Scientist: The target is a TrkA-N domain-containing protein from Halobacteria, possibly just one domain of it: MWSRGTFQSPQPPDVRFDTRSILVVTGGESELDRLKAMTLSEGRHRRGDVIIAGMGVVGREVSTALSNAGFEYTTVDLVENSTTDGVGNATERQVLRVAGITDAGTMVLALPDDTATISATFAIRELNPRIEIIARANERENVSKVYRAGADYVLSIAAVSGRMLASIVLDEEILSPDTQLKLV

The starting minibinder has 67 residues: GKRYPLKLRPEDVTPLGEVFLNIPADIDPSDLSFAVLDADGNPIPIEVEPVYKNPDYTRLRIAPIPN

Structure prediction before any mutation:
């Protein structure tokens, strides 16, 4: 309640990880060598095309950014229009195969419906276990579900927007400088 | 045992404060130990849960233990 002129929590905030936190894995040398090799390769781009599923406002912004960077991509949407390369539901295996899912390197899921995003992620992983999946999520609760389905990166629009709106309400004098600089 | 520190990138931490880590599929998660240290080097209490597996990797969820 802002009307009192102070922000009070009945308990301290939960402990959180931030960009200064370090995850330490301990184990045998051969296990850690294998883990190191896997983590060093995580930033490598796979060969293959980019597919964008969902050509609403978010999908069109992705396509514009990729076009400006000179990248090729295939688009999939429920509605046929001048920006749509494949028409259909991205949760359907036939639609994904026609869009080239088995040979694609990256799938961008820009769907407005989180249930559809979760379903599409499962279907994509059945068809291409190694594709990089970058997914939109609208609700904070669904970020974990999209990761559990196999997505590699999940962007929560609601969490980012909510933190920005709250920081405006809470006034910089109440928030630590780190809070204002860290948007996760 | 040996230690492998992993710096957390901003994209690695979910809005709920979780981290997902892939380990090779042939490594038993119980053969590894996990810790998260804060900026001062102090351990943060965590839980670790396998959540997804394919032929290449097991995905672990690592999160602070809730209050």
């Amino acid at each position: 309640m802002w009307s009192r002129g102070t922000f009070q929590s009945p308990q301290p905030p939960d402990v959180r990880f931030d960009t200064r936190s370090i995850l330490v894995v301990t184990g045998g040398e051969s296990e850690l060598d294998r883990l190191k090799a896997m983590t060093l390769s995580e930033g490598r781009h796979r060969r293959g095309d980019v597919i964008i599923a969902g050509m609403g406002v978010v999908g069109r912004e992705v396509s514009t950014a990729l076009s400006n960077a000179g990248f090729e991509y295939t688009t999939v949407d429920l509605v046929e229009n001048s920006t749509t390369d494949g028409v259909g539901n991205a949760t359907e295996r036939q639609v994904l195969r026609v869009a080239g899912i088995t040979d694609a390197g990256t799938m961008v899921l820009a769907l407005p419906d989180d249930t559809a995003t979760i379903s599409a992620t499962f279907a994509i992983r059945e068809l291409n276990p190694r594709i990089e999946i970058i997914a939109r999520a609208n609700e904070r609760e669904n970020v974990s579900k999209v990761y559990r389905a196999g997505a590699d990166y999940v962007l929560s629009i609601a969490a980012v927007s909510g933190r920005m709106l709250a920081s405006i309400v809470l006034d910089e004098e109440i928030l630590s400088p780190d809070t204002q600089l860290k948007l996760v | 045992g040996k230690r492998y520190p992993l710096k957390l990138r901003p994209e690695d931490v979910t809005p709920l404060g979780e981290v997902f880590l892939n380990i090779p599929a042939d490594i038993d998660p119980s053969d590894l130990s996990f810790a998260v240290l804060d900026a001062d080097g102090n351990p943060i209490p965590i839980e670790v849960e396998p959540v997804y597996k394919n032929p290449d990797y097991t995905r672990l969820r690592i999160a602070p233990i809730p209050n």

Where does it sit?

Colleague: It pairs strands with the target's I22 to G27, and touches the L35 and Y147 helices and loop residue F17. All structures and binding effects here are computed, not measured.

Scientist: Take the binder mutant K7R/R59I. Strand residue K7 grazes target T19 and S21, while R59 bonds to the target's Y147, G150 and A151 backbone and pairs with D152.

Colleague: It is predicted to bind more weakly, with no reliable pose. Isoleucine cannot make arginine's polar bonds, though either substitution could be responsible.

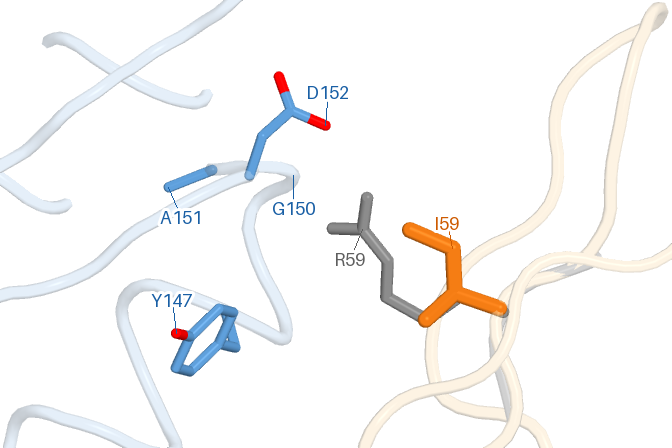
R59I by target Y147, G150, A151 and D152, with the old side chain gray, the new orange and the target blue. These views use one predicted model apiece and draw its polar contacts as dashes; the text follows the consensus of the predictions, so the two can differ.

Scientist: What about R3L/Y57Q? These strand residues rest on target V24 and M38, respectively.

Colleague: That is expected to hurt. The pose is again uncertain, so contacts can't explain why.

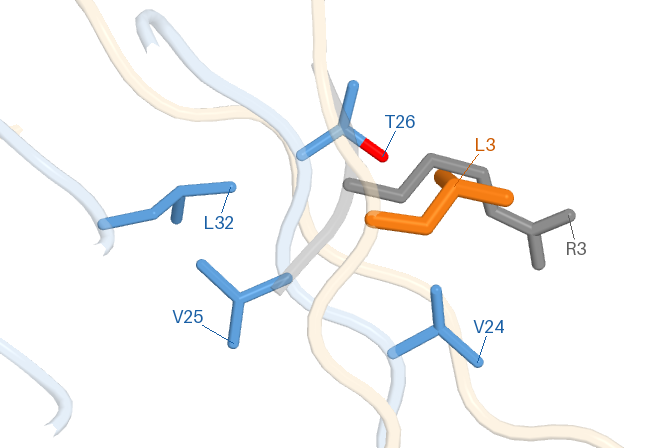
R3L near target V24, V25, T26 and L32.

Scientist: And Y4I/V13F? Y4 pairs with target V25, lies against L32, L35 and K36, and bonds to T39. Loop residue V13 skims target F17.

Colleague: Predicted affinity is higher, making this the best design so far. I4 pairs with target G27 and touches E29 and L32, while F13 covers target F17, D18 and T19. The first strand apparently slides two residues, perhaps fitting better, but neither substitution is tested alone.

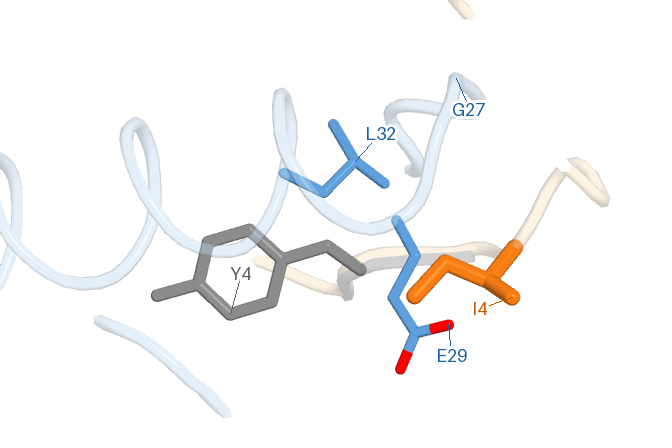
Y4I by target G27, E29 and L32, with the old binder laid onto the new pose.

Scientist: Building on that, V36L/R61L/N67G? In the strands, V36 contacts target F17 and L23, and R61 sits near the like-charged R148. Terminal N67 touches target P13.

Colleague: The combination is predicted to be harmful. The pose moves, L36 loses target F17, and the other two make little contact. Leucine may fit that patch less well.

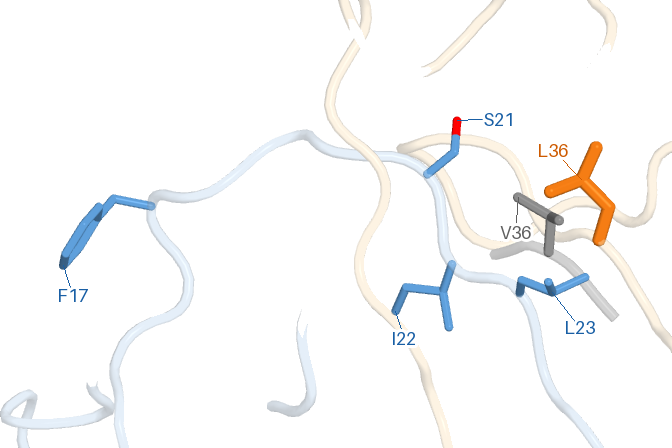
V36L near target F17, S21, I22 and L23.

Scientist: How about R9Q/P10F, in the first loop? R9 pairs with target K182, and P10 touches S21 and L181.

Colleague: Predicted affinity is about unchanged, so neither is kept. Q9 retains the backbone bond and F10 adds target F17, I22 and L23. Binder F13 leaves target F17, possibly offsetting that gain.

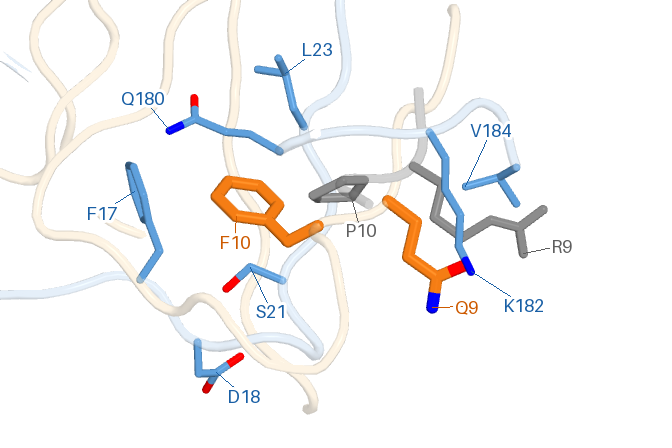
R9Q/P10F near target F17, S21, L23 and K182.

Scientist: K7L/L8F? K7 now touches target I22 and pairs with V184. L8 pairs with target L23 and contacts L181 and L183.

Colleague: This mutant is expected to bind more weakly. Both residues lose the target's C-terminal tail, suggesting that holding it matters.

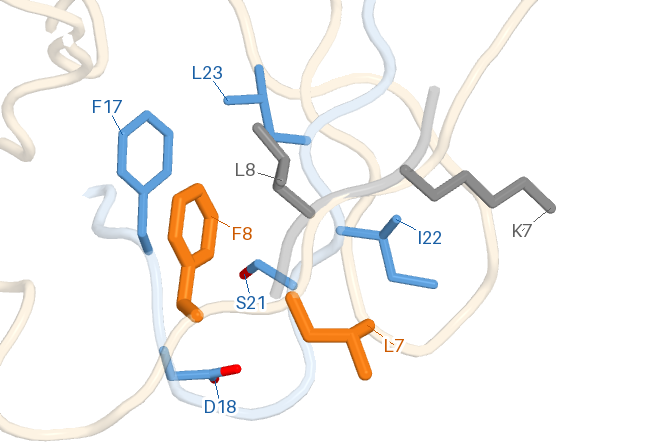
K7L/L8F near target F17, S21, I22 and L23, with the old binder laid onto the new pose.

Scientist: Consider E11P/Y52F/P64A. Loop residue E11 pairs with target Q180 and touches K182. Y52 lies on target R125 and G150, and P64 on F17.

Colleague: Predicted affinity is far higher, and this becomes the best design so far. P11 nestles against target Y153, T179, Q180 and L181, F52 keeps the same partners, and A64 adds D14. Binder D12 now bonds to target Y153 and D178, and F13 sits among L155, A159, V160, R163 and P177. Proline may brace the loop in this shape, though the three substitutions share the credit.

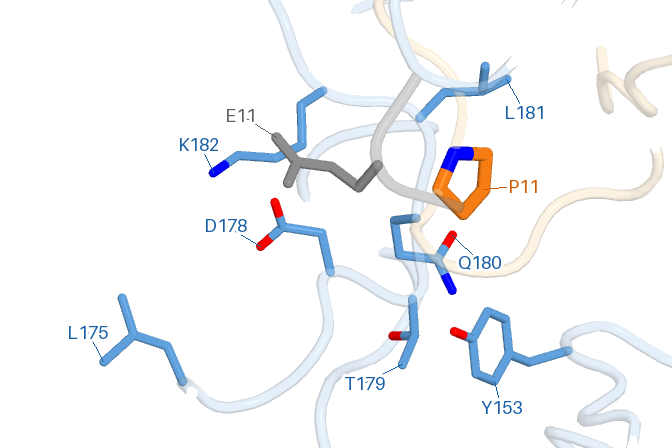
E11P by target Y153, T179, Q180 and L181.

Scientist: From there, L8F/D12G/R59K? L8 contacts target L23 and L183, D12 holds Y153, P177 and D178, and R59 still pairs with D152.

Colleague: It is predicted to be harmful. F8 touches more of the target, but G12 loses Y153, and K59 keeps only the A151 bond. Lysine probably cannot reproduce arginine's spread of hydrogen bonds.

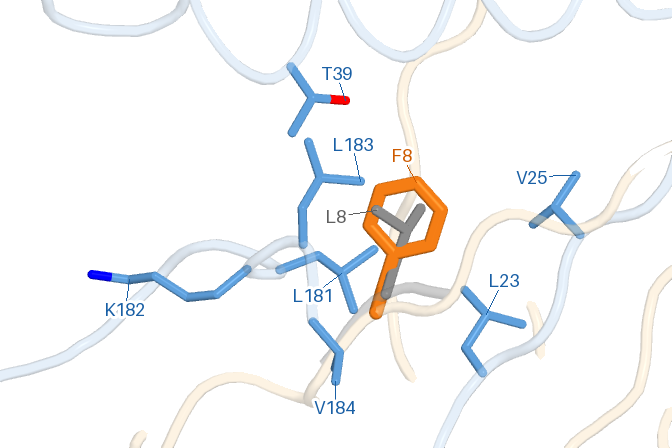
L8F near target L23, V25, T39, L181 and L183.

Scientist: P10F/I65P/N67D? P10 now rests on target T19, and the two tail residues have no lasting contact.

Colleague: Binding is predicted to be much weaker. F10 reaches the same patch as before, but binder P11 and D12 lose target Y153, and D67 approaches the like-charged D14. P10F was tolerated earlier, so the rearranged loop or the accompanying substitutions may be responsible.

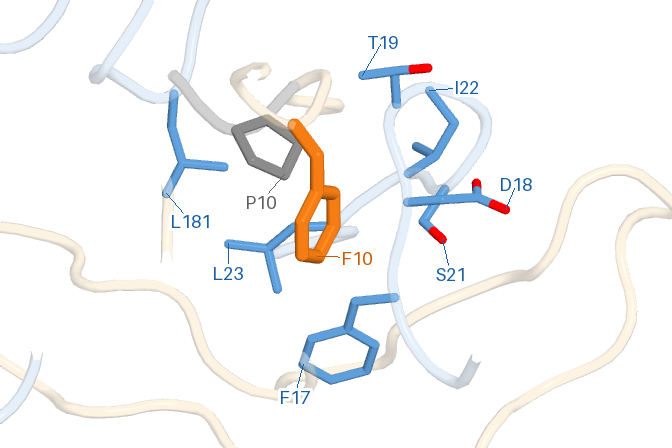
P10F near target F17, S21, I22, L23 and L181.

Scientist: What of E18A/E47D/R61E, all in strands? E18 bonds to target S144, E47 has no steady partner, and R61 lies against R148.

Colleague: These are expected to hurt badly, even though E61 forms a salt bridge with target R148. A18 cannot bond to target S144, a loss that may contribute.

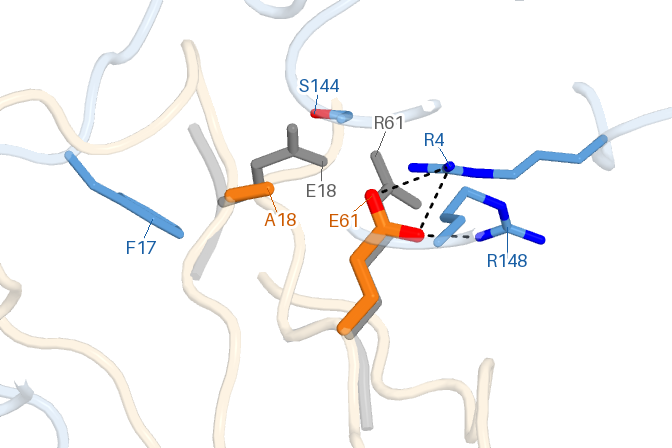
E18A/R61E near target F17, S144 and R148.

Scientist: F13Y/I23V/P55Y? F13 occupies the target's L155 pocket, strand residue I23 touches L35, and loop residue P55 is free.

Colleague: Predicted affinity drops sharply. Y13 loses target L155, V23 only brushes L35, and Y55 finds no partner. A hydroxyl may suit that largely nonpolar pocket poorly.

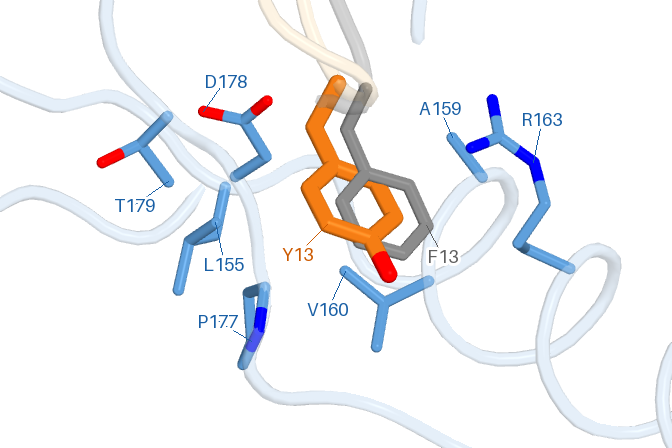
F13Y near target L155, A159, V160, R163 and P177.

Scientist: And R9Y/G17M? These loop residues bond to the target's backbone, R9 at R20 and K182, and G17 at F17.

Colleague: The pair is predicted to be very harmful. The binder shifts, Y9 pairs with target Q180 instead, and M17 touches R16 but loses the F17 bond. Glycine's flexibility may permit that pairing.

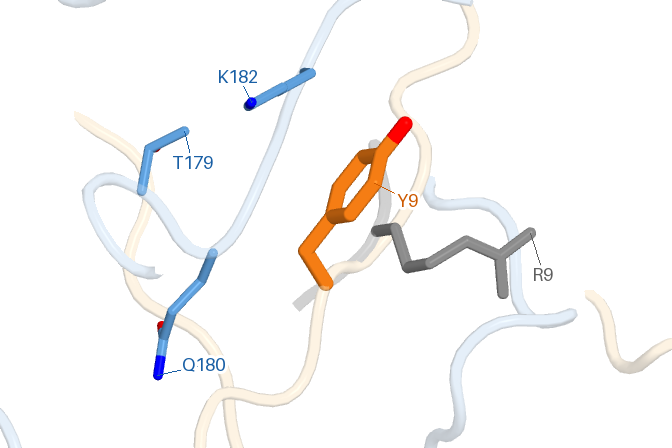
R9Y near target T179, Q180 and K182, with the old binder laid onto the new pose.

Scientist: K7G/P11A/L16Y? K7 lies on target I22 and V184, P11 against Y153 and the tail, and loop residue L16 on D18.

Colleague: It is expected to bind far more weakly. G7 keeps just its backbone bond, A11 holds only target Q180, and Y16 moves to R140 and E141. That is consistent with proline supporting the loop.

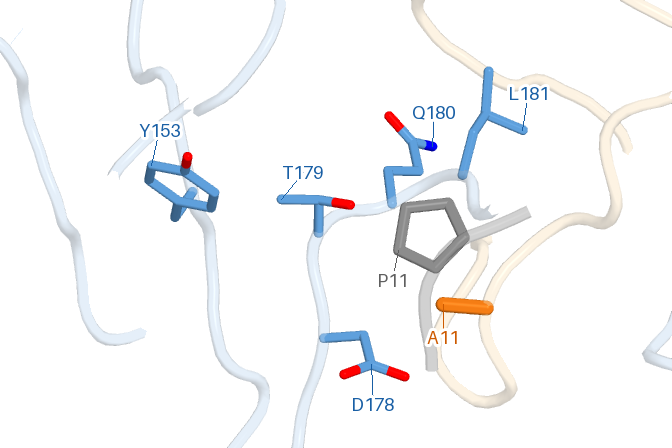
P11A near target Y153, T179, Q180 and L181.

Scientist: N22H/L32S/N67A? Strand residue N22 bonds to target E42, loop residue L32 touches V25, and N67 is free.

Colleague: Predicted affinity is much lower. H22 and S32 barely reach the target, and A67 stays free. Losing a hydrogen bond and nonpolar packing could both matter.

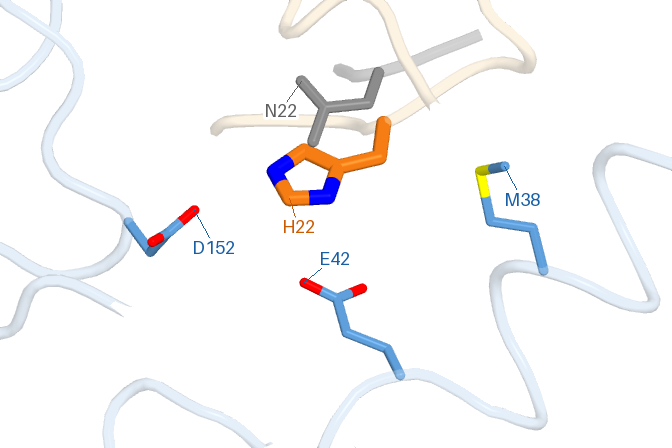
N22H near target M38, E42 and D152.

Scientist: R3P/L21A/I46F, in three strands? R3 bonds to target T26, L21 contacts L35 and L181, and I46 has no steady partner.

Colleague: They are predicted to hurt greatly. The pose changes, P3 loses its bond, A21 loses target L35, and F46 gains nothing. Proline lacks a backbone NH and may disturb the strand.

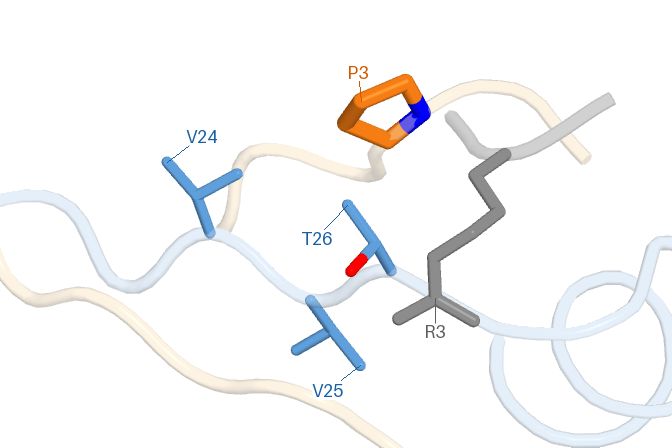
R3P near target V24, V25 and T26, with the old binder laid onto the new pose.

Scientist: D26E/I46V? Loop residue D26 forms a salt bridge with target R34, and I46 is still unengaged.

Colleague: That is predicted to be harmless but no improvement, so it isn't kept. E26 preserves the bridge and V46 touches target F17. Either acid seems to serve.

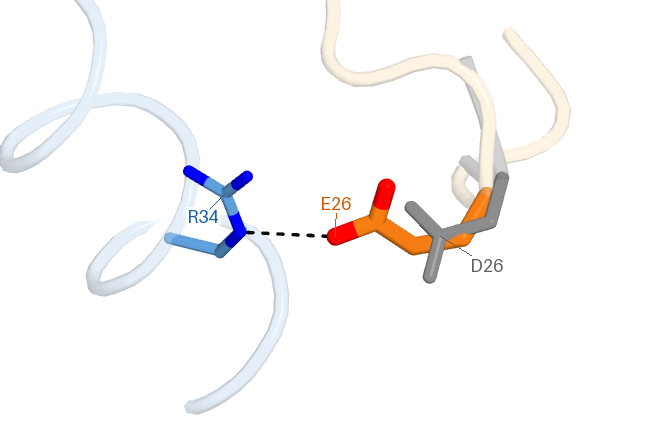
D26E beside target R34.

Scientist: F13P/P55D? F13 is in its pocket by target V160, and P55 has no contact.

Colleague: Much weaker binding is expected. P13 only skims the pocket and D55 finds no partner. Proline is probably too small to replace the aromatic ring.

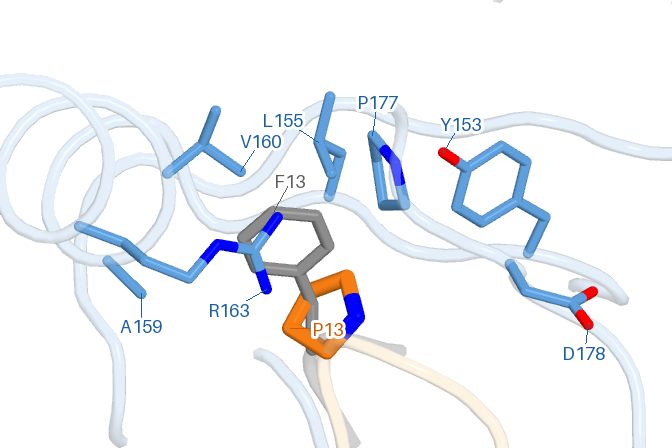
F13P near target L155, A159, V160, R163 and P177.

Scientist: D12S/F13V/P43E? D12 holds target Y153 and D178, F13 fills the pocket, and loop residue P43 bonds to R16 through its backbone.

Colleague: Predicted affinity is far lower. The pose shifts, S12 moves to target Q180, V13 to F17, and E43 loses contact. The loop seems to have lost its anchors.

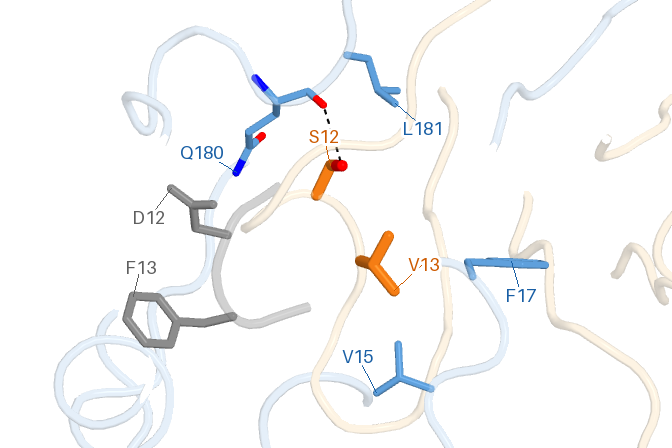
D12S/F13V near target F17, Q180 and L181, with the old binder laid onto the new pose.

Scientist: Which design comes out best overall?

Colleague: Y4I/E11P/V13F/Y52F/P64A, predicted to bind far more tightly than the start, with a confidently modelled interface: GKRIPLKLRPPDFTPLGEVFLNIPADIDPSDLSFAVLDADGNPIPIEVEPVFKNPDYTRLRIAAIPN

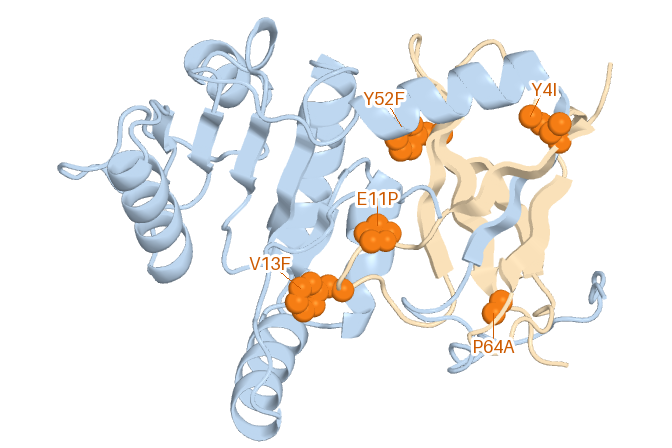
The final complex, with the target pale blue, the binder pale orange and changed side chains as orange spheres.

Scientist: So what does this target want?

Colleague: The predictions favor a first strand paired with target L23 to G27 and with its tail, carrying aliphatic I4, L6 and L8. The following loop does best with rigid P11, D12 against target Y153 and D178, and F13 in the nonpolar pocket around L155 and V160.

They also favor nonpolar binder residues at 21, 23, 32 and 36, flexible G17, hydrogen bonding from E18 and N22, an acid at 26 facing target R34, and R59 facing D152. Most of these preferences are inferred from combined substitutions. Avoid proline in the first strand, small or hydroxyl-bearing side chains at 13, and bulk or charge pairs added at the expense of existing bonds.